# Side-chain changes in an antibody Fv modelled against a RelE/StbE toxin

A tryptophan on a strand near the N-terminus marks this site on a bacterial type II toxin-antitoxin mRNA interferase of the RelE/StbE family. The rest of the site is mostly helical and mixes charged with nonpolar side chains. The binders were antibody Fv fragments. None was made or assayed, so all structures and effects on binding are predictions.

Target sequence: MQARWLRKALRNLEQAHDYIAKDDPEAAIRTALKIQVAVEQLVQFPLMGRVGRVKGTRELVIANTPYFVVYRLKDNTVEILRVLHTSRRYPD

Starting design: VH: QVQLQQSGAELSKPGASVKMSCKASGYLFTLYFMHWIKQRPGQGLEWIGYILPYNGQTEYNQNFKDKATLTADKSSSTAYMELSSLTSEDSAVYYCAREKLPGLYWGQGTTLTVSS VL: DIQLTQSPSSLAVSAGDNVTMSCKSSQSLLDTEDGDNDLAWYQQKPGQSPKLLIYWATNRDSGVPDRFTGSGSGTDFTLTISRVQVEDLAIYYCHQSYDPMTFGGGTKLEIK

The predicted pose of the binder on its target:
């Protein structure tokens, strides 16, 4: 099982990092790393996220952050679709 | 301050391989895609591919799948590109560029000259 | 792949002129979820690396003079330079990162 970050998910991660970094650059780095580490856990335990709000997706809440990851399982790949703040409207 | 420092100019012979480097500083190297772009003298910009240094995820332009190999060393914050089976068509400036919203931020370029 | 076609390929103008150059995409670059167009404009002066001018079609990067204006959406995009300066001599590239990453062929701007 391998992880594949879609460009939108990495774009979401960059936006989250930049938002936090305005006030606290070290917290921004810590948050980004927590999200990346959690994605590593999904490679080993692909079903640890809950069934997602969008059909065919799953969601993993990232411990000690206000973020969750939207992902799907495709062949031998965990595809990372989105990184969203819990206050953001989703799916719309 | 973000910096991308590329390795020095290379002079190579046809049929050889070359490996050039791009050392990153001033940001979290593993967080962002690192792109490589080719520019032959007097020509436009041609995307080669990217690597995500965190896990080694890559994508390649179809035209470079058999030419370029992208790697990264997280401990040194350095991205690498190896070009194989060199021909005169590989003579160009090669840029690394990190993708950070709002766009790309480029290294200074590495000039490769392939001559007999 | 998404093709980007820039026009004109070159132009020469006098300092103080206004210039307009076009970038047309073979597919829409509008991300309907975010409302952003994934199109950027780069300036490459002789002997230098490309420098970001405009991101998301219309936003100037930090430090870019307000005489550089990006416009357009979907498939048709424009870079306008008002009151062209001698230091604007460069090749201008449009760039899309929607999928996969590609560049336009460039527009060379010369000052008479």
């Amino acid at each position: 099982m391998q992880a594949r970050w879609l460009r939108k998910a990495l774009r979401n991660l960059e936006q989250a990092h930049d938002y936090i970094a305005k006030d606290d650059p070290e917290a921004a780095i810590r948050t980004a790393l927590k999200i990346q580490v959690a994605v590593e856990q999904l490679v080993q335990f692909p079903l640890m996220g809950r069934v997602g709000r969008v059909k065919g997706t799953r969601e993993l809440v990232i411990a000690n952050t206000p973020y969750f990851v939207v992902y799907r399982l495709k062949d031998n790949t965990v595809e990372i679709l989105r990184v969203l703040h819990t206050s953001r409207r989703y799916p719309d | 301050q973000v910096q991308l420092q590329q390795s020095g100019a290379e002079l190579s012979k046809p049929g050889a391989s070359v490996k050039m480097s791009c050392k990153a500083s001033g940001y979290l190297f593993t967080l962002y895609f690192m792109h490589w772009i080719k520019q032959r003298p007097g020509q436009g910009l041609e995307w080669i591919g990217y690597i995500l240094p965190y896990n080694g995820q890559t994508e390649y332009n179809q035209n470079f799948k058999d030419k370029a190999t992208l790697t990264a060393d997280k401990s040194s914050s350095t991205a690498y590109m190896e070009l194989s089976s060199l021909t005169s068509e590989d003579s160009a400036v090669y840029y690394c560029a990190r993708e950070k919203l709002p766009g790309l931020y480029w290294g200074q370029g590495t000039t490769l000259t392939v001559s007999s | 792949d998404i093709q980007l076609t820039q026009s004109p390929s070159s132009l020469a103008v006098s300092a103080g002129d206004n210039v307009t150059m076009s970038c047309k995409s073979s597919q829409s670059l509008l991300d309907t979820e975010d409302g952003d167009n994934d199109l950027a404009w780069y300036q490459q002066k002789p002997g230098q690396s490309p420098k970001l001018l405009i991101y998301w079609a219309t936003n100037r990067d930090s430090g870019v003079p307000d005489r550089f204006t990006g416009s357009g959406s979907g498939t048709d995009f424009t870079l306008t330079i008002s009151r062209v300066q001698v230091e604007d001599l460069a090749i201008y590239y449009c760039h899309q990162s929607y999928d996969p990453m590609t560049f336009g062929g460039g527009t060379k701007l010369e000052i008479k």

Numbering is sequential along each chain and follows no antibody scheme. Binder residues are labelled heavy-chain or light-chain. Each design was built on the running best and compared with it, beginning with the starting design.

## The CDR3 loops and the edge of CDR-H2

The first design, heavy-chain L101V with light-chain P100N, was predicted to bind better and became the running best. In CDR-H3, the leucine had rested against target R11, E14 and Q15. The shorter valine gave up Q15 but kept the others, including a backbone hydrogen bond to E14, so the extra length appeared dispensable. In CDR-L3, asparagine grazed target R7, where proline had made no lasting contact. Neither change could be credited alone.

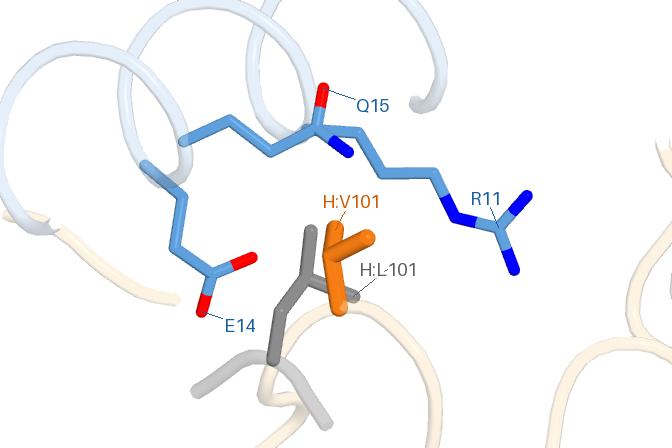
Heavy-chain L101V near target R11, E14 and Q15, with the old side chain in gray, the new one in orange and target residues in blue. Each close-up shows one of several predicted models, with close polar atoms joined by dashes; the description keeps to bonds found in a majority of the models.

Heavy-chain Y50W and Y54K, both in CDR-H2, were together predicted to bind much worse and were discarded. Position 50 met the target only lightly with either ring. At 54, lysine stayed against target Q36 but lost the tyrosine's packing and hydrogen bond with E40, despite its complementary charge. The backbone hydrogen bond from light-chain S97 to target R7 also disappeared.

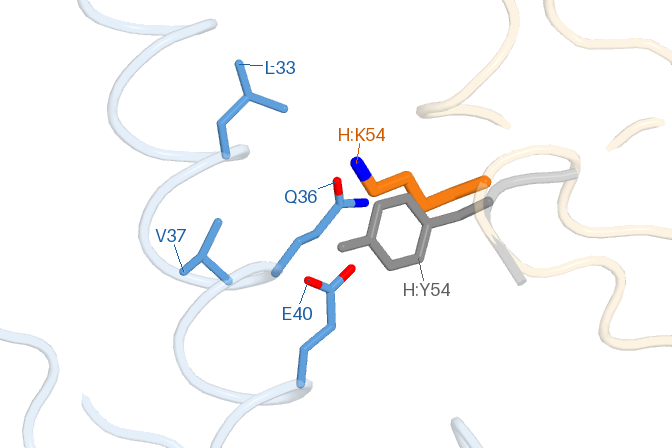
Heavy-chain Y54K with target L33, Q36, V37 and E40.

## CDR-H1 and the helical face

Predicted affinity was lower for heavy-chain L31N with E99G, so the running best stood. The CDR-H1 leucine had covered target L13, H17 and A32, whereas the polar asparagine reached only L13. Glycine in CDR-H3 removed salt bridges to target R7 and R11, and nearby heavy-chain V101 lost its hydrogen bond to E14. Either the reduced nonpolar cover or the missing charge could have outweighed the contacts gained elsewhere.

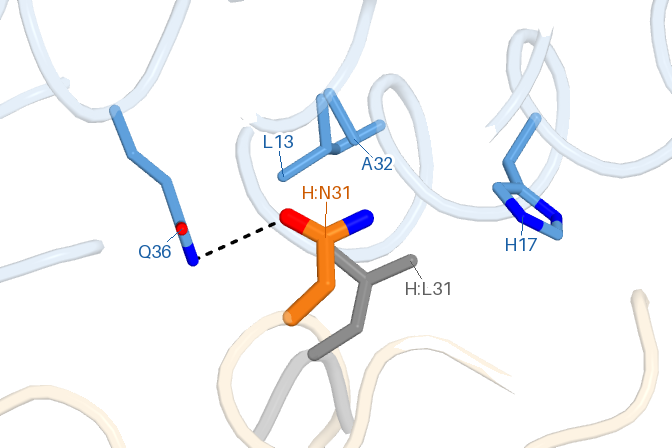
Heavy-chain L31N with target L13, H17, A32 and Q36.

The design carrying heavy-chain F33L and light-chain D38E was expected to be a stronger binder, and both changes were kept. Leucine lay against target R7 and L10 as phenylalanine had, and the CDR-L1 glutamate preserved the salt bridge to target R11. Heavy-chain K100 gained a salt bridge to target E14, although heavy-chain L31 lost touch with A32 and light-chain S97 lost a hydrogen bond to R11. These conservative changes may have adjusted how the loops sat on the helix.

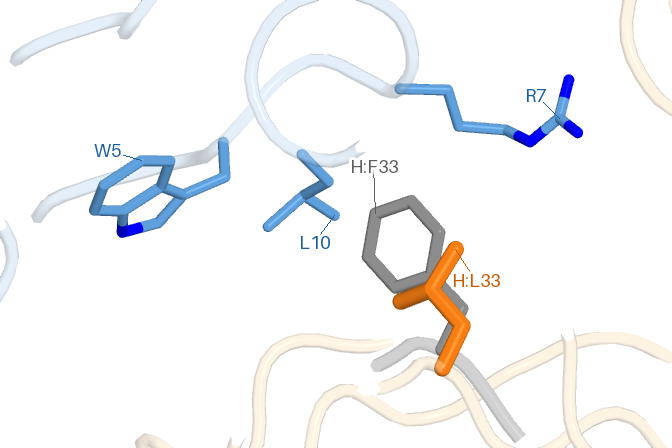
Heavy-chain F33L with target W5, R7 and L10.

## The light-chain periphery

Light-chain D36I and D61Y, in CDR-L1 and CDR-L2, were jointly predicted to be beneficial and were carried forward. Neither position made sustained contact with the target before or after. The pair removed negative charge, but the contacts did not explain the result.

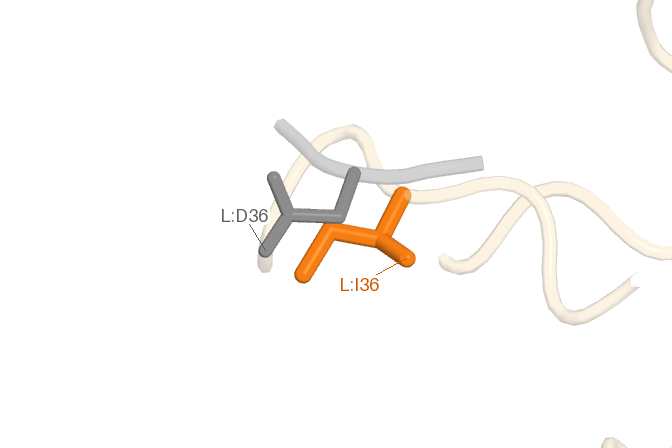
Light-chain D36I, with no target residue near enough to be drawn.

## The surface around target W5 and Q36

Heavy-chain Y54W and N55F with light-chain S97T were predicted to be neutral overall and were not adopted. Tryptophan kept the hydrogen bond to target E40 and spread across target L33, Q36 and V37. Phenylalanine covered target W5, Q36, V39 and E40, where asparagine had only brushed A3 and W5. The CDR-L3 threonine hydrogen-bonded to target R7 and R11, while heavy-chain T58 lost its backbone bond to R4. Broader contact thus brought no clear predicted gain.

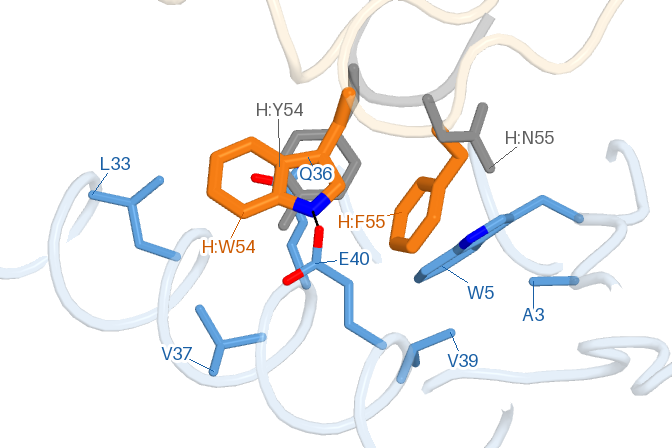
Heavy-chain Y54W and N55F with target A3, W5, L33, Q36, V37, V39 and E40.

Predicted affinity was higher with heavy-chain T30K, L31F and Y54L, which entered the running best together. Lysine formed a hydrogen bond to target Q36, which threonine had only grazed. Phenylalanine kept target L13 and exchanged H17 for A32, while heavy-chain L28 took up H17. Leucine at 54 gave up target E40 and lay against W5 and Q36, and heavy-chain N55 gained a hydrogen bond to the backbone of target A3. The E40 bond was therefore dispensable in this combination, possibly because the loops fitted the nonpolar surface more closely.

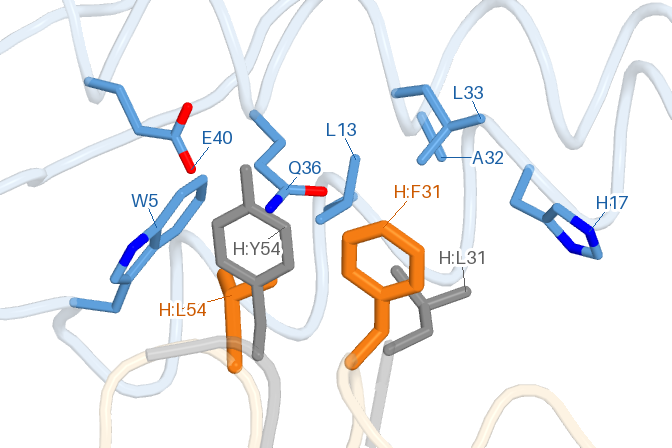
Heavy-chain L31F and Y54L with target W5, L13, H17, A32, L33, Q36 and E40.

## The acidic patch and the surface around target L10

Heavy-chain L28S with K100H gave what was expected to be a much weaker binder, and was dropped. Serine in CDR-H1 lost the leucine's contacts with target H17 and I29. Lysine in CDR-H3 had formed salt bridges with target E14 and D18, but histidine, shorter and mostly uncharged at neutral pH, only skimmed E14. Heavy-chain T58 also lost its bond to target R4. Both nonpolar and ionic losses may have contributed.

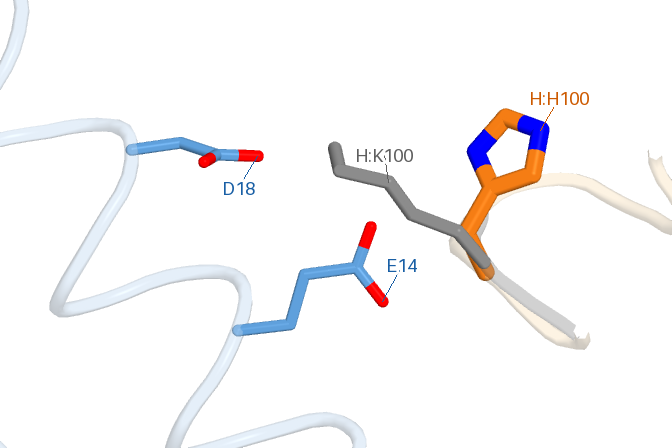
Heavy-chain K100H with target E14 and D18.

The combination of heavy-chain L33Y and light-chain D34H was predicted to be strongly deleterious and was not retained. Tyrosine kept the leucine's contact with target L10, lay against R7 and added hydrogen bonds to the backbone of W5 and R7. Histidine in CDR-L1 still touched target K8 but lost the aspartate's salt bridge, and light-chain D31 lost its own bridge to K8. Weaker charge pairing was a plausible cause, although a poor fit of the larger tyrosine could not be excluded.

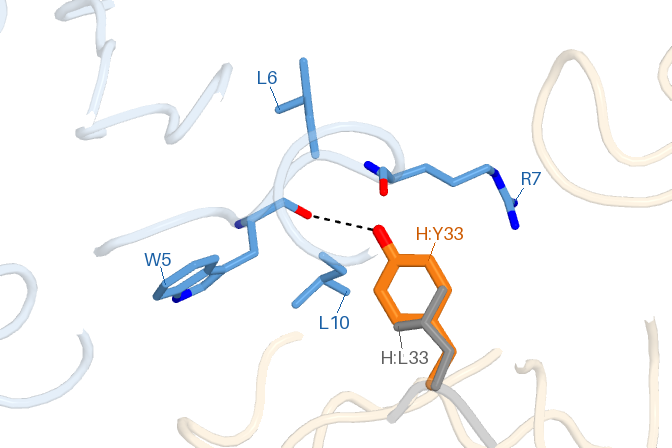
Heavy-chain L33Y with target W5, L6, R7 and L10.

With heavy-chain F31A and L52T, the Fv was predicted to bind far worse, leaving the running best in place. Alanine no longer reached target L13 or A32, and threonine in CDR-H2 kept L10 but lost W5. Hydrogen bonds from heavy-chain K30 to target Q36 and from heavy-chain N55 to target A3 also vanished. The larger nonpolar side chains may have both covered the surface and positioned their neighbours.

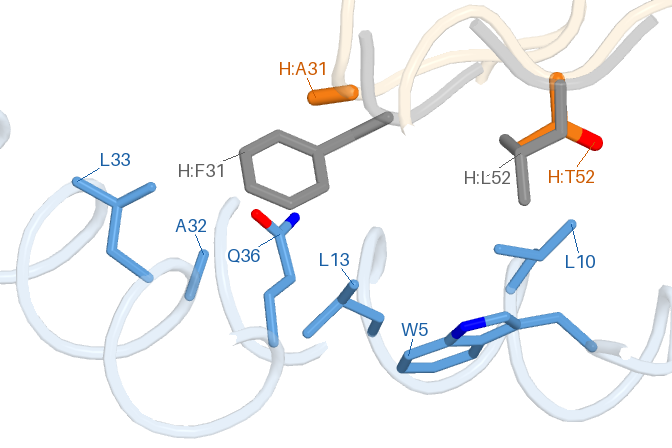
Heavy-chain F31A and L52T with target W5, L10, L13, A32, L33 and Q36.

## Charged partners and the N-terminal strand

Heavy-chain K100R with light-chain D34E left predicted affinity about the same, and the running best was unchanged. Arginine reproduced the lysine's salt bridges to target E14 and D18. Glutamate paired with target R88 instead of K8. Both changes preserved charge, which probably accounted for the tolerance.

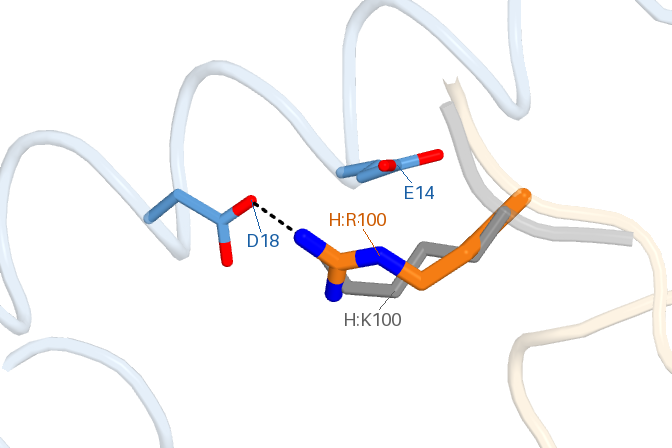
Heavy-chain K100R with target E14 and D18.

Heavy-chain Q57E and light-chain M101R were predicted to be deleterious as a pair and were set aside. Like glutamine, the CDR-H2 glutamate lay along target R4 and hydrogen-bonded to the W5 backbone, with no added salt bridge. The CDR-L3 position stayed clear of the target with either residue. However, target R7 exchanged heavy-chain E99 for light-chain D31 and E38 as its salt-bridge partners. The new arginine may have disturbed this charged network indirectly.

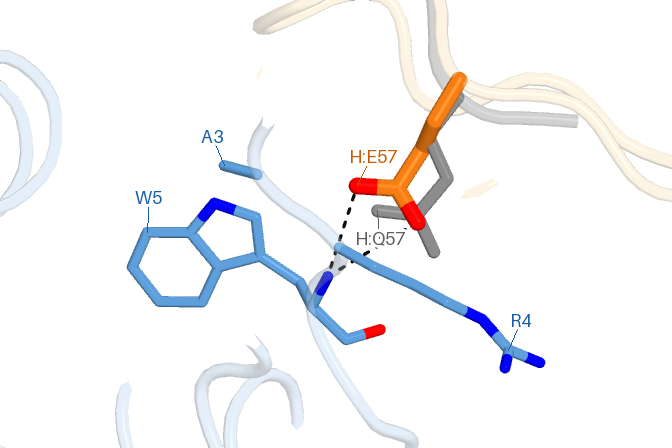
Heavy-chain Q57E with target A3, R4 and W5.

Predicted affinity was much lower for heavy-chain L52G with light-chain N100T, and neither was kept. Glycine removed the leucine's contacts with target W5 and L10. Threonine only grazed target R7, losing the backbone hydrogen bond made at that position. Heavy-chain K30 and F31 also disengaged from target Q36 and L13, respectively. As with the earlier threonine at heavy-chain 52, the result suggested a need for nonpolar bulk there, though neither change was tried alone.

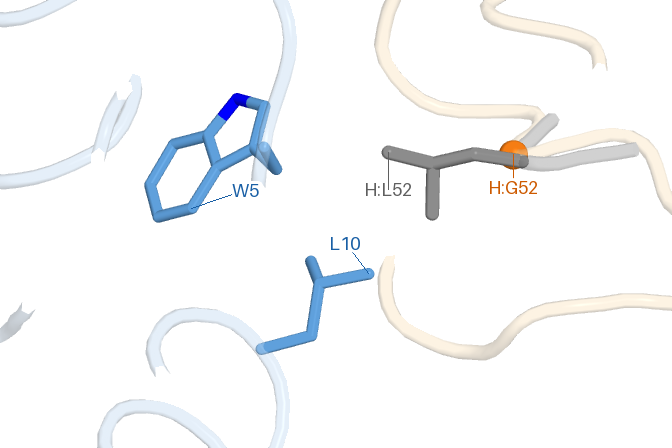
Heavy-chain L52G with target W5 and L10.

## Target E14, Q36 and the CDR-H2 tip

The design with heavy-chain K30T and K100E was expected to be a weaker binder and did not replace the running best. Restoring threonine removed the hydrogen bond to target Q36. Glutamate abolished the salt bridges to target E14 and D18 and placed a like charge beside E14. Together with the histidine and arginine designs, this suggested that heavy-chain position 100 suited a positive charge.

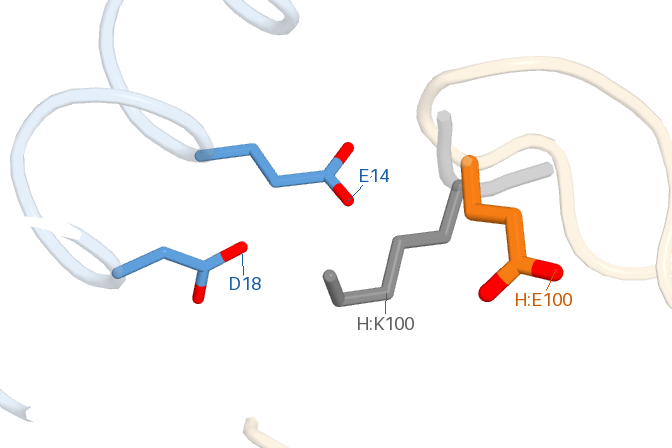
Heavy-chain K100E with target E14 and D18.

Heavy-chain L54F with N55S was predicted to bind much worse and was discarded. Phenylalanine kept the leucine's contact with target Q36 but lost W5, and serine lost the asparagine's hydrogen bond to the target A3 backbone. Heavy-chain K30 and F31 again came away from target Q36 and L13. Ring size alone was an unlikely explanation, because tryptophan at 54 had been tolerated with different neighbours.

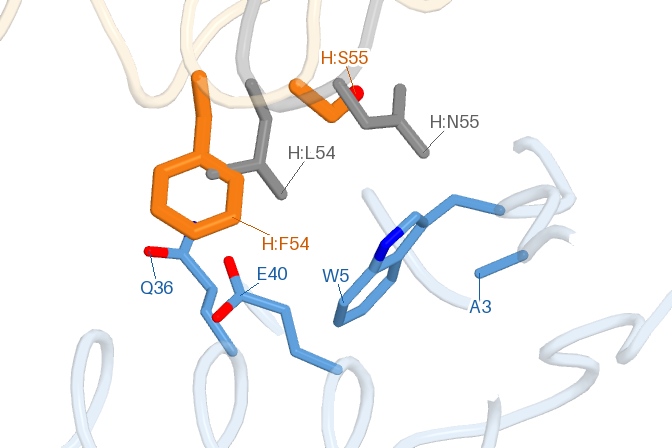
Heavy-chain L54F and N55S with target A3, W5, Q36 and E40.

## What the predictions favored at this site

The best design overall carried heavy-chain T30K, L31F, F33L, Y54L and L101V with light-chain D36I, D38E, D61Y and P100N. It was predicted to bind far better than the starting design, and its interface was modelled with confidence.

Final design: VH: QVQLQQSGAELSKPGASVKMSCKASGYLFKFYLMHWIKQRPGQGLEWIGYILPLNGQTEYNQNFKDKATLTADKSSSTAYMELSSLTSEDSAVYYCAREKVPGLYWGQGTTLTVSS VL: DIQLTQSPSSLAVSAGDNVTMSCKSSQSLLDTEDGINELAWYQQKPGQSPKLLIYWATNRYSGVPDRFTGSGSGTDFTLTISRVQVEDLAIYYCHQSYDNMTFGGGTKLEIK

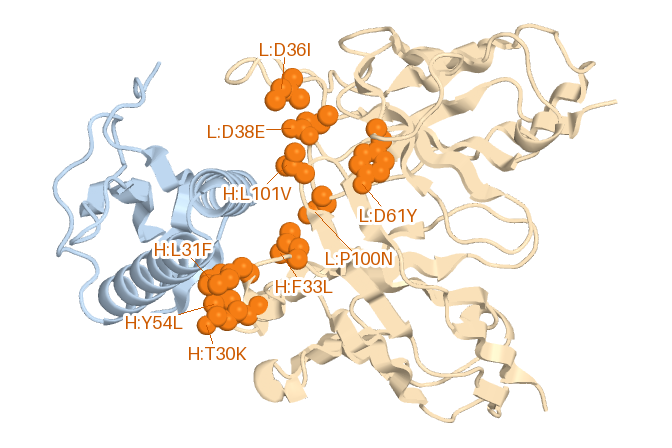
The final complex, with the target in pale blue, the binder in pale orange and side chains that differ from the start as orange spheres.

Because changes always came in groups, preferences at single positions remained inferences. The predictions favored nonpolar heavy-chain side chains over the target's hydrophobic surface: L52 and L54 at W5, L33 and L52 at L10, F31 at L13 and A32, and L28 at H17 and I29. Hydrogen bonds bordered this area, from heavy-chain K30 to target Q36 and from heavy-chain N55, Q57 and T58 to the target's N-terminal strand.

They also favored complementary charge. Lysine or arginine at heavy-chain 100 suited target E14 and D18. Acidic residues suited the basic side of the site, with heavy-chain E59 at target R4, heavy-chain E99 at R7, light-chain D31, E33 and D34 around K8, and light-chain E38 at R11. The predictions argued against shrinking heavy-chain 28, 31 or 52 to small or polar residues, against neutralizing or reversing the paired charges, and against counting on extra aromatic contact alone to strengthen binding.